This site on the citrate lyase acyl carrier protein of an Acholeplasmataceae bacterium poses a mixed chemical problem. A strand offers backbone hydrogen bonds, while the neighbouring helix and loops set hydrophobic side chains among acidic and basic ones. The binder is an antibody Fv, numbered sequentially along each chain. All structures and binding effects here are computed, not measured.

Target: MKIGIAGSLESSDCLVRAEASDKLEIQIESTVFEFFGNQIRKVILSTLEELGIKAIKIHVNDKGALDYTIRSRLLAAARRMEAS

Starting design: VH: QVQLQESGPGLVKPSETLSLTCTVSGGSIGRYGQELGWIRQPPGKGLEWIGSILFGEVTSYNPSLKSRVTISVDTSKNQFSLKMNSMTAADTAVYYCARSDIKETGNTLSLYPFTFEYWGQGTLVTVSS VL: QSALTQPPSVSGAPGQRVAISCTGSSANIGAGDSVHWYQQLPRTAPKLLIYGNSERPSGVPDRFSGSQSGTSASLVITGLQPEDEADYFCQSFDSIVGGGVFGTGTKVTVL

Folding the sequences together gives this model.
């Protein structure tokens, strides 16, 4: 099973777990989900589009990360998943 | 409710290019959260996936057709299209457009790629001289 | 050349159980890719019947069930009804095609 993890649970960061899958499945936990949930979804989907990833299981635990941080952690998690 | 309708010529000459358009009503074509595809079925035969667009831009094509196929989206017209070059009699089929949306359940988004909930009624394309 | 193999036809009397097999390879079902099923009534578009091996979309009766094991999958129809007479296609992602491949199709006849 290929798994990649990146980031942390520190303030303004997010922890991203990526796992190989036959479907697209994205779970999001965020301290600011009620207000920024749609923005977080868009960042994740746009990042997957840029990477050409059609199927992946992702869990994001967000502690108020900026869009750039979410993108960077997802990229790193995906790369680590492929290397494992 | 989402509805899809194919439009285009029913007759195409050998070696010419097929152009089909799928018009979506009852829901917009967005940049994210959906899969759009084309599937064909020769008369009396099975289904063949032609190609798909994920998230508005990520394209995948059946390798057996890839050299002659282009799929595109026009969000301003709520349409997506199939262009297939160099048509032959073997390309005679009913052509379907199809769509699936990302499902949101609580904090989870999910989608099976290449799996379609919504289908047009299909349009027969005959390749004959 | 990837296709999922299905029997050309199966039949049963009303109320009976029929099963449709779908045989794949290590490039698709055998790699753990989920199996989806479509029902195609005469002269109509396919309709998604089962997805993710065993999940039913809203409106699909529970007499339709799906399962997967190894490189194969099965669609079971219990309590067969006249309106179930249709063609049935399985589908899975295939790594060689880089997309979805459909099965050869099974015609269900209600006697």
């Amino acid at each position: 099973m290929k798994i990649g993890i990146a980031g942390s649970l520190e303030s303004s960061d997010c922890l991203v777990r990526a796992e190989a899958s036959d479907k697209l499945e994205i779970q999001i936990e965020s301290t600011v989900f009620e207000f920024f949930g749609n923005q977080i979804r868009k960042v994740i989907l746009s990042t997957l589009e840029e990477l050409g990833i059609k199927a992946i299981k992702i869990h994001v635990n967000d502690k108020g990360a900026l869009d750039y941080t979410i993108r960077s952690r997802l990229l790193a998690a995906a790369r680590r998943m492929e290397a494992s | 409710q989402v509805q899809l309708q194919e439009s285009g010529p029913g007759l195409v000459k050998p070696s010419e290019t097929l152009s089909l358009t799928c018009t979506v009503s009852g829901g917009s074509i967005g940049r994210y959260g959906q899969e759009l595809g084309w599937i064909r079925q020769p008369p009396g035969k099975g289904l063949e996936w032609i190609g798909s667009i994920l998230f508005g831009e990520v394209t995948s094509y059946n390798p057996s057709l890839k050299s002659r196929v282009t799929i595109s989206v026009d969000t301003s017209k709520n349409q997506f299209s199939l262009k297939m070059n160099s048509m032959t009699a073997a390309d005679t089929a009913v052509y379907y457009c199809a769509r699936s949306d990302i499902k949101e359940t609580g904090n989870t988004l999910s989608l099976y790629p290449f799996t379609f909930e919504y289908w047009g009624q299909g349009t027969l394309v005959t390749v004959s001289s | 050349q990837s296709a999922l193999t299905q029997p050309p036809s199966v039949s049963g009397a009303p109320g009976q159980r029929v099963a449709i097999s779908c045989t794949g390879s290590s490039a698709n079902i055998g790699a753990g890719d989920s199996v989806h099923w479509y029902q195609q009534l005469p002269r109509t578009a396919p309709k998604l019947l089962i997805y993710g091996n065993s999940e039913r979309p809203s409106g699909v009766p529970d007499r339709f069930s799906g399962s997967q094991s190894g490189t194969s999958a099965s669609l079971v129809i219990t309590g067969l009804q006249p309106e179930d007479e249709a063609d049935y296609f399985c589908q899975s992602f295939d790594s060689i095609v880089g997309g979805g491949v459909f099965g050869t199709g099974t015609k269900v006849t209600v006697l």

At the start, VH CDR-H3 pairs with the target strand at Leu24, Ile26 and Ile28. CDR-H1 and CDR-H2 lie against target Leu45, Glu49 and Lys54, and VL CDR-L1 meets target Asp22.

## VH Leu36Trp + Val58Ile

The predicted consequence of VH Leu36Trp + Val58Ile is weakened binding. Leu36 in CDR-H1 has no steady target contact, while Val58 in CDR-H2 rests on target Glu49 and Lys54. The mutant has no reliable pose, and either larger side chain could be responsible.

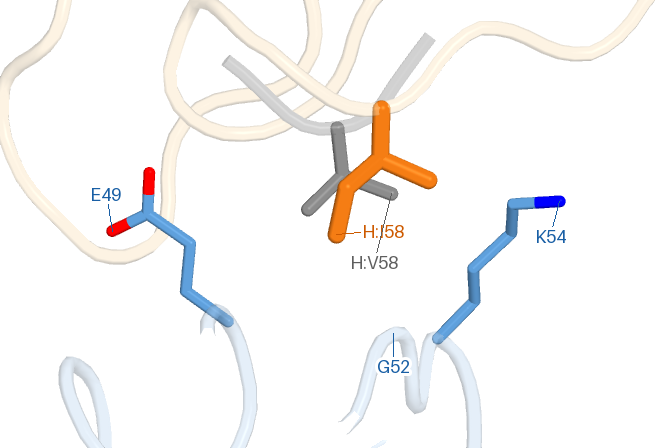
VH Val58Ile near target Glu49, Gly52 and Lys54, with the old side chain gray, the new one orange and target residues blue. The close-ups each come from a single predicted structure, whose polar contacts are dashed; the text counts only contacts that most of the models share.

## VH Phe55Val

On this prediction, VH Phe55Val would make binding weaker. The CDR-H2 ring lies against target Leu24. Valine is also hydrophobic but may be too short to reach, and the mutant cannot be placed with confidence.

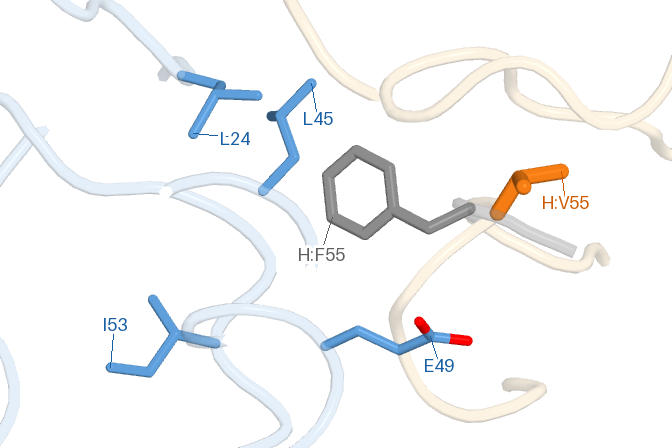
VH Phe55Val, laid onto the earlier pose, near target Leu24, Leu45, Glu49 and Ile53.

## VH Leu109Trp

Grafting VH Leu109Trp onto the running best loosens its predicted grip. Leu109 in CDR-H3 pairs with the backbone of target Ile26 and nestles against Ile26 and Arg41. No dependable pose emerges with tryptophan, which may be too bulky there.

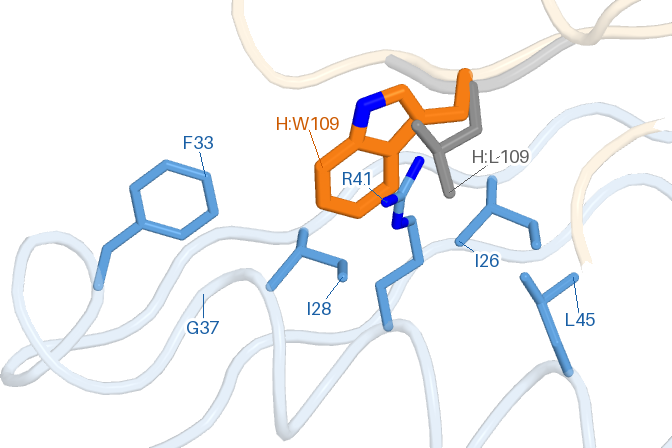
VH Leu109Trp near target Ile26, Ile28, Phe33, Arg41 and Leu45.

## VH Val58Ser

Following VH Val58Ser, the complex shows greatly impaired computed binding and an uncertain pose. Small, polar serine probably cannot replace valine's nonpolar contact with target Glu49 and Lys54, whose side chains have hydrocarbon stems despite their charged tips.

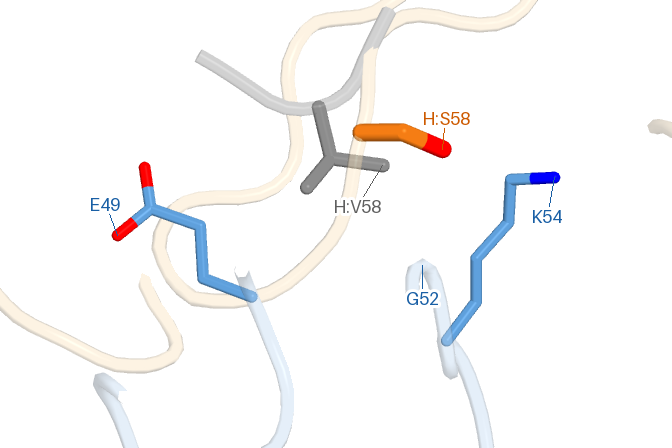
VH Val58Ser, laid onto the earlier pose, near target Glu49, Gly52 and Lys54.

## VH Ser100Gly + Leu111Gly

Introducing VH Ser100Gly + Leu111Gly is expected to leave binding roughly intact. In CDR-H3, position 100 has no steady target contact either way, and Gly111 keeps the backbone hydrogen bond to target Leu24, which needs no side chain. VH Arg31 loses its salt bridge to target Glu49, but new packing, including VH Ile102 on target Leu24, may compensate. The starting design remains the running best.

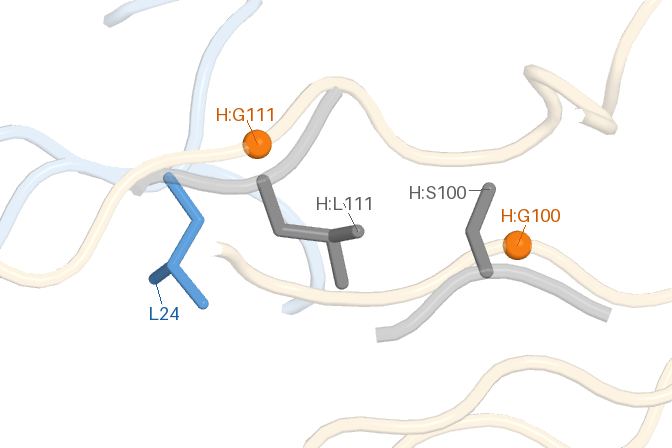
VH Ser100Gly + Leu111Gly with target Leu24.

## VH Tyr32His + VL Asp33Tyr

The predicted consequence of VH Tyr32His + VL Asp33Tyr is greatly strengthened binding. His32 in CDR-H1 covers target Leu45 and Ser46 as tyrosine does. In CDR-L1, Asp33 holds a negative charge beside target Asp22, whereas neutral Tyr33 packs against it. Relief of that repulsion is plausible, though this mutant cannot separate the edits. Both enter the running best.

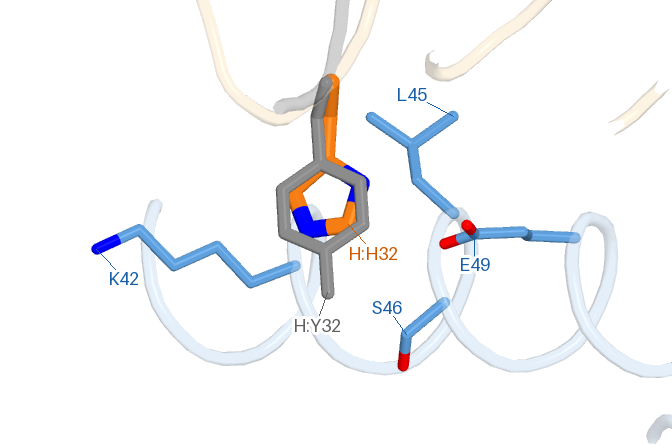
VH Tyr32His near target Lys42, Leu45, Ser46 and Glu49.

## VH Tyr112Arg

On this prediction, VH Tyr112Arg would make binding far weaker. Tyr112 in CDR-H3 lies against target Lys23, a pairing suited to an aromatic ring. The mutant has no trustworthy pose, perhaps because arginine removes the ring and brings positive charges together.

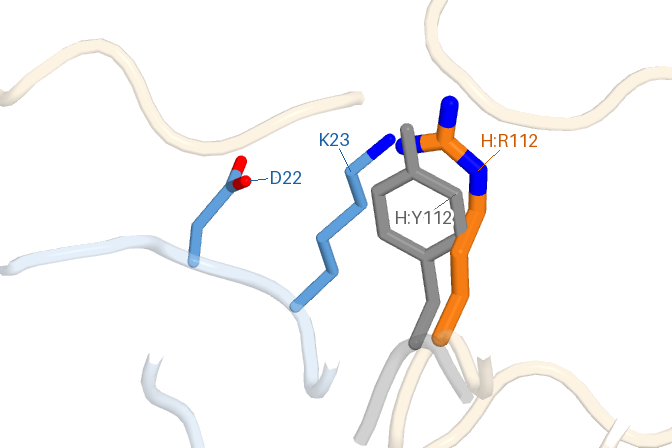
VH Tyr112Arg near target Asp22 and Lys23.

## VH Leu109Tyr

Grafting VH Leu109Tyr onto the running best loosens its modelled grip. Tyrosine keeps the backbone bond to target Ile26 and the packing on Ile26 and Arg41, but trades Leu45 for Ile28. VH His32, Phe55 and Val58 also lose contacts. As with tryptophan, a large ring seems to fit less well than leucine.

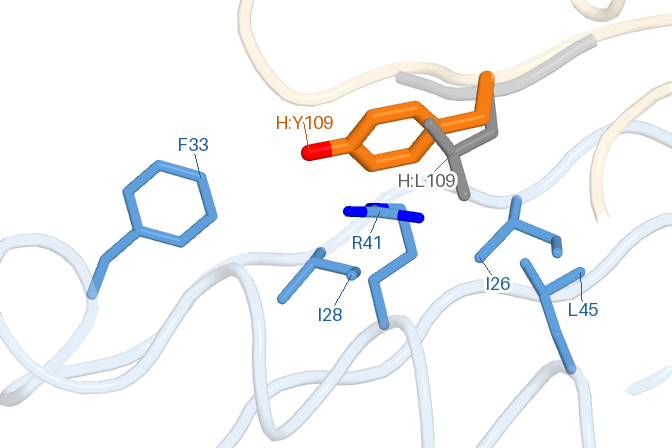
VH Leu109Tyr near target Ile26, Ile28, Phe33, Arg41 and Leu45.

## VH Ser52Val + Tyr112Arg

Following VH Ser52Val + Tyr112Arg, the complex shows severely impaired predicted binding, without a reliable pose. Ser52 in CDR-H2 has no steady target contact. Replacing the ring beside target Lys23 with arginine is already very costly alone, and Val52 does not rescue it.

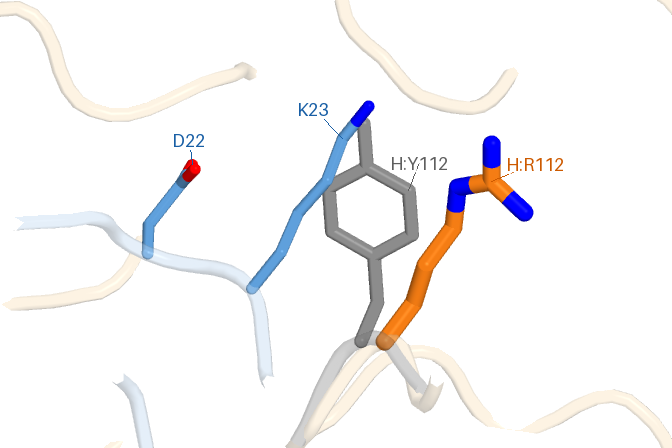
VH Tyr112Arg near target Asp22 and Lys23.

## VH His32Phe + Ser110His

Introducing VH His32Phe + Ser110His is expected to lower binding sharply. Phe32 still covers target Leu45 and Ser46, and position 110 in CDR-H3 only grazes the target strand with either residue. The contacts do not explain the loss, and neither edit can be singled out.

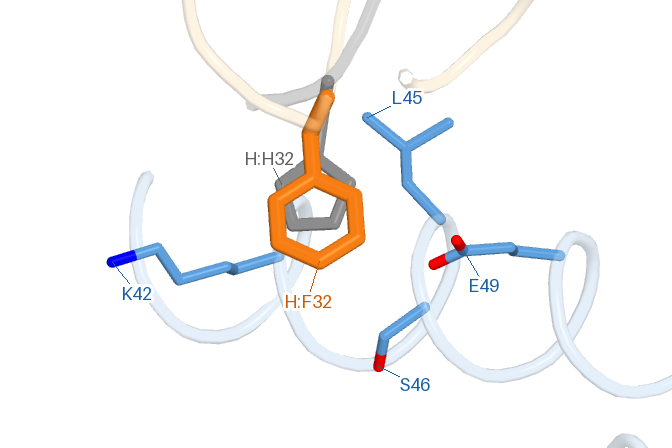
VH His32Phe near target Lys42, Leu45, Ser46 and Glu49.

## VH Leu111Ile

The computed consequence of VH Leu111Ile is weakened binding. Both residues hydrogen-bond to the backbone of target Leu24 and pack against it. However, VH Leu109 loses its packing on target Ile26, and VH Phe55 on target Glu49. Since glycine is tolerated here alongside Ser100Gly, isoleucine's branch near the backbone may be the problem, shifting the loop.

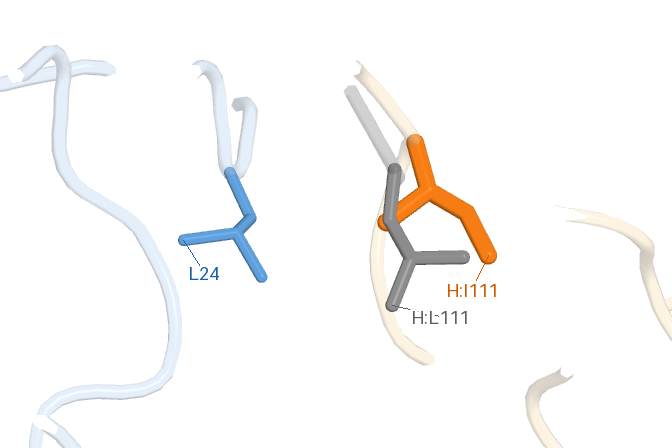
VH Leu111Ile with target Leu24.

## VH Phe55Gln

On this prediction, VH Phe55Gln would make binding weaker. In the running best, Phe55 spans target Leu24, Leu45 and Glu49, while polar glutamine merely brushes Glu49. Together with the valine mutant, this suggests a need for both size and hydrophobicity.

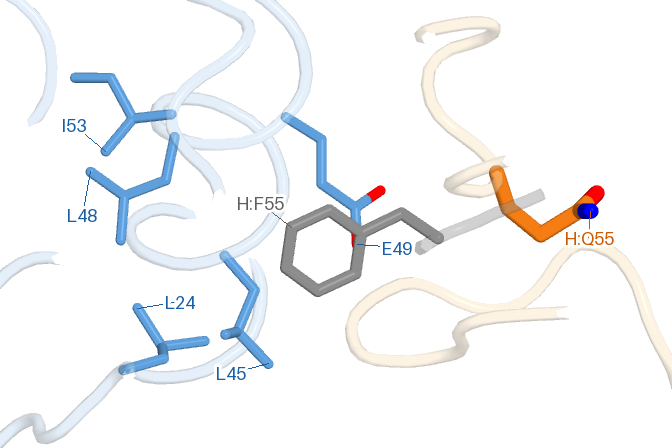
VH Phe55Gln near target Leu24, Leu45, Leu48, Glu49 and Ile53.

## VL Tyr33Lys

Grafting VL Tyr33Lys onto the running best improves its predicted grip. Like tyrosine, lysine rests against target Asp22. No salt bridge appears, but a positive charge near this acid probably helps. Lys33 joins the running best.

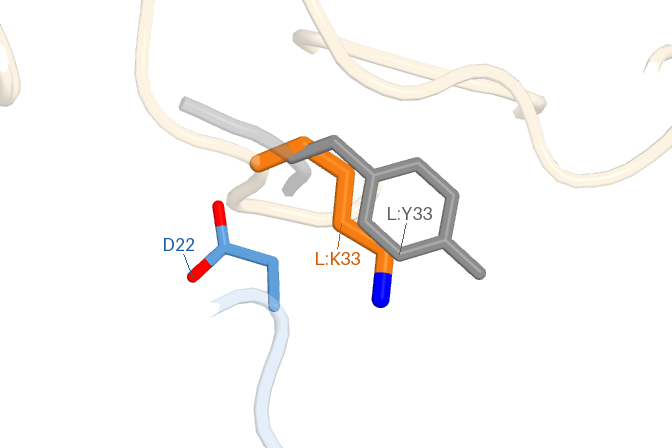
VL Tyr33Lys with target Asp22.

## VH Asn107Val

Following VH Asn107Val, the complex shows greatly impaired modelled binding. Valine preserves the CDR-H3 backbone pairing with target Ile28 and the contact with Phe33. It cannot make asparagine's side-chain hydrogen bond to the Ile28 backbone, which probably anchors this end of the loop. VH Phe55 and Leu111 also lose some packing.

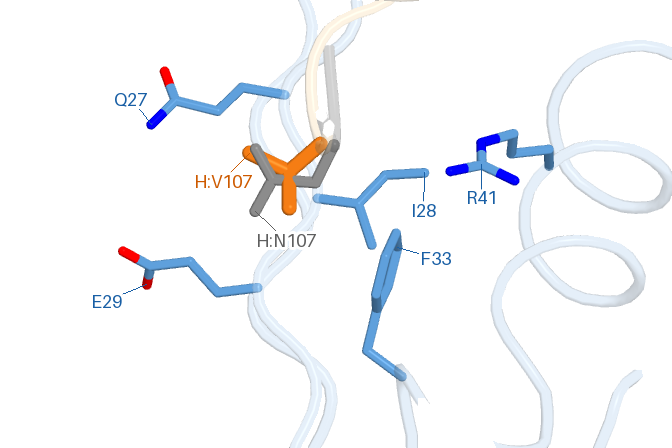
VH Asn107Val near target Gln27, Ile28, Glu29, Phe33 and Arg41.

## VH Ser60Thr

Introducing VH Ser60Thr is expected to lower binding steeply. The CDR-H2 hydrogen bond to target Lys54 survives, but VH Phe55 loses target Leu45 and Leu48, and VH Val58 loses target Gly52. The added methyl group may nudge the loop off the helix.

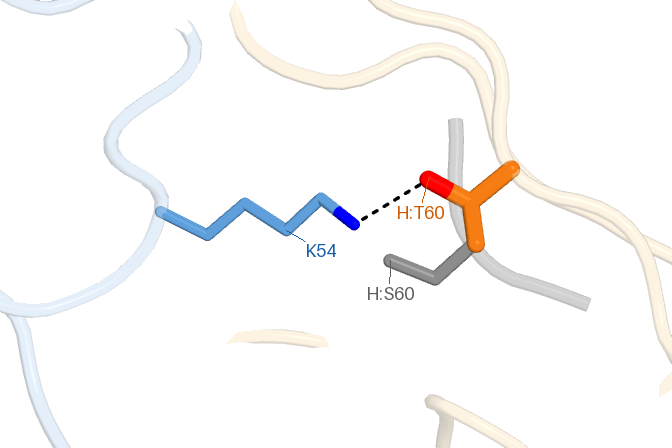
VH Ser60Thr with target Lys54.

## VH His32Tyr

The predicted consequence of VH His32Tyr is strengthened binding. Both residues cover target Leu45 and Ser46 and, in this background, hydrogen-bond to Glu49. The larger tyrosine also packs on Glu49, which may explain the gain. This return to the starting residue is kept, and suggests that the earlier paired gain came from VL Asp33Tyr.

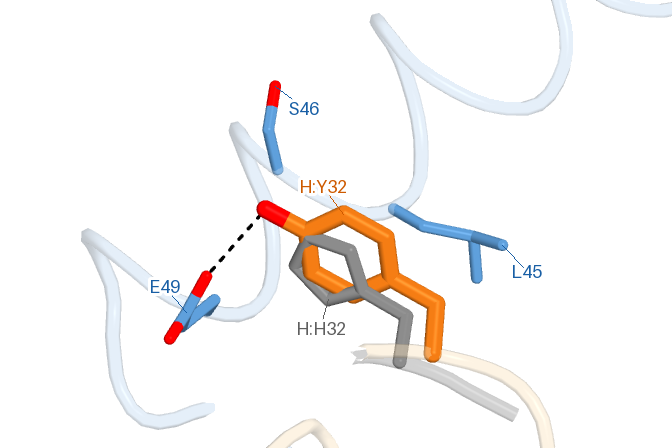
VH His32Tyr near target Leu45, Ser46 and Glu49.

## What the target wants

The best design differs from the start only by VL Asp33Lys. Its predicted binding is far stronger, and its interface is confidently modelled.

Final design: VH: QVQLQESGPGLVKPSETLSLTCTVSGGSIGRYGQELGWIRQPPGKGLEWIGSILFGEVTSYNPSLKSRVTISVDTSKNQFSLKMNSMTAADTAVYYCARSDIKETGNTLSLYPFTFEYWGQGTLVTVSS VL: QSALTQPPSVSGAPGQRVAISCTGSSANIGAGKSVHWYQQLPRTAPKLLIYGNSERPSGVPDRFSGSQSGTSASLVITGLQPEDEADYFCQSFDSIVGGGVFGTGTKVTVL

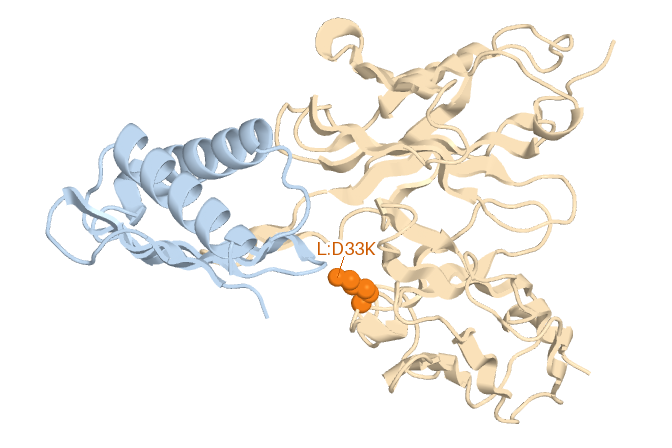
The whole final complex, with the target pale blue, the binder pale orange and the side chain that differs from the start as orange spheres.

The predictions favor a positive residue at VL 33, facing target Asp22. Along the target strand, they favor backbone pairing through VH 107, 109 and 111, with asparagine's extra hydrogen bond at 107, leucine's moderate bulk at 109 and tyrosine at 112 against target Lys23. Around the helix and following loop, they favor VH Tyr32, a large hydrophobic ring at VH 55, nonpolar valine at VH 58 and a small hydroxyl at VH 60.

They disfavor an acid at VL 33 and, in VH, arginine at 112, large rings at 109, small or polar replacements at 55, serine at 58, and branching near the backbone at 60, 107 or 111. Even an edit that keeps its own contacts can cost packing elsewhere in the interface.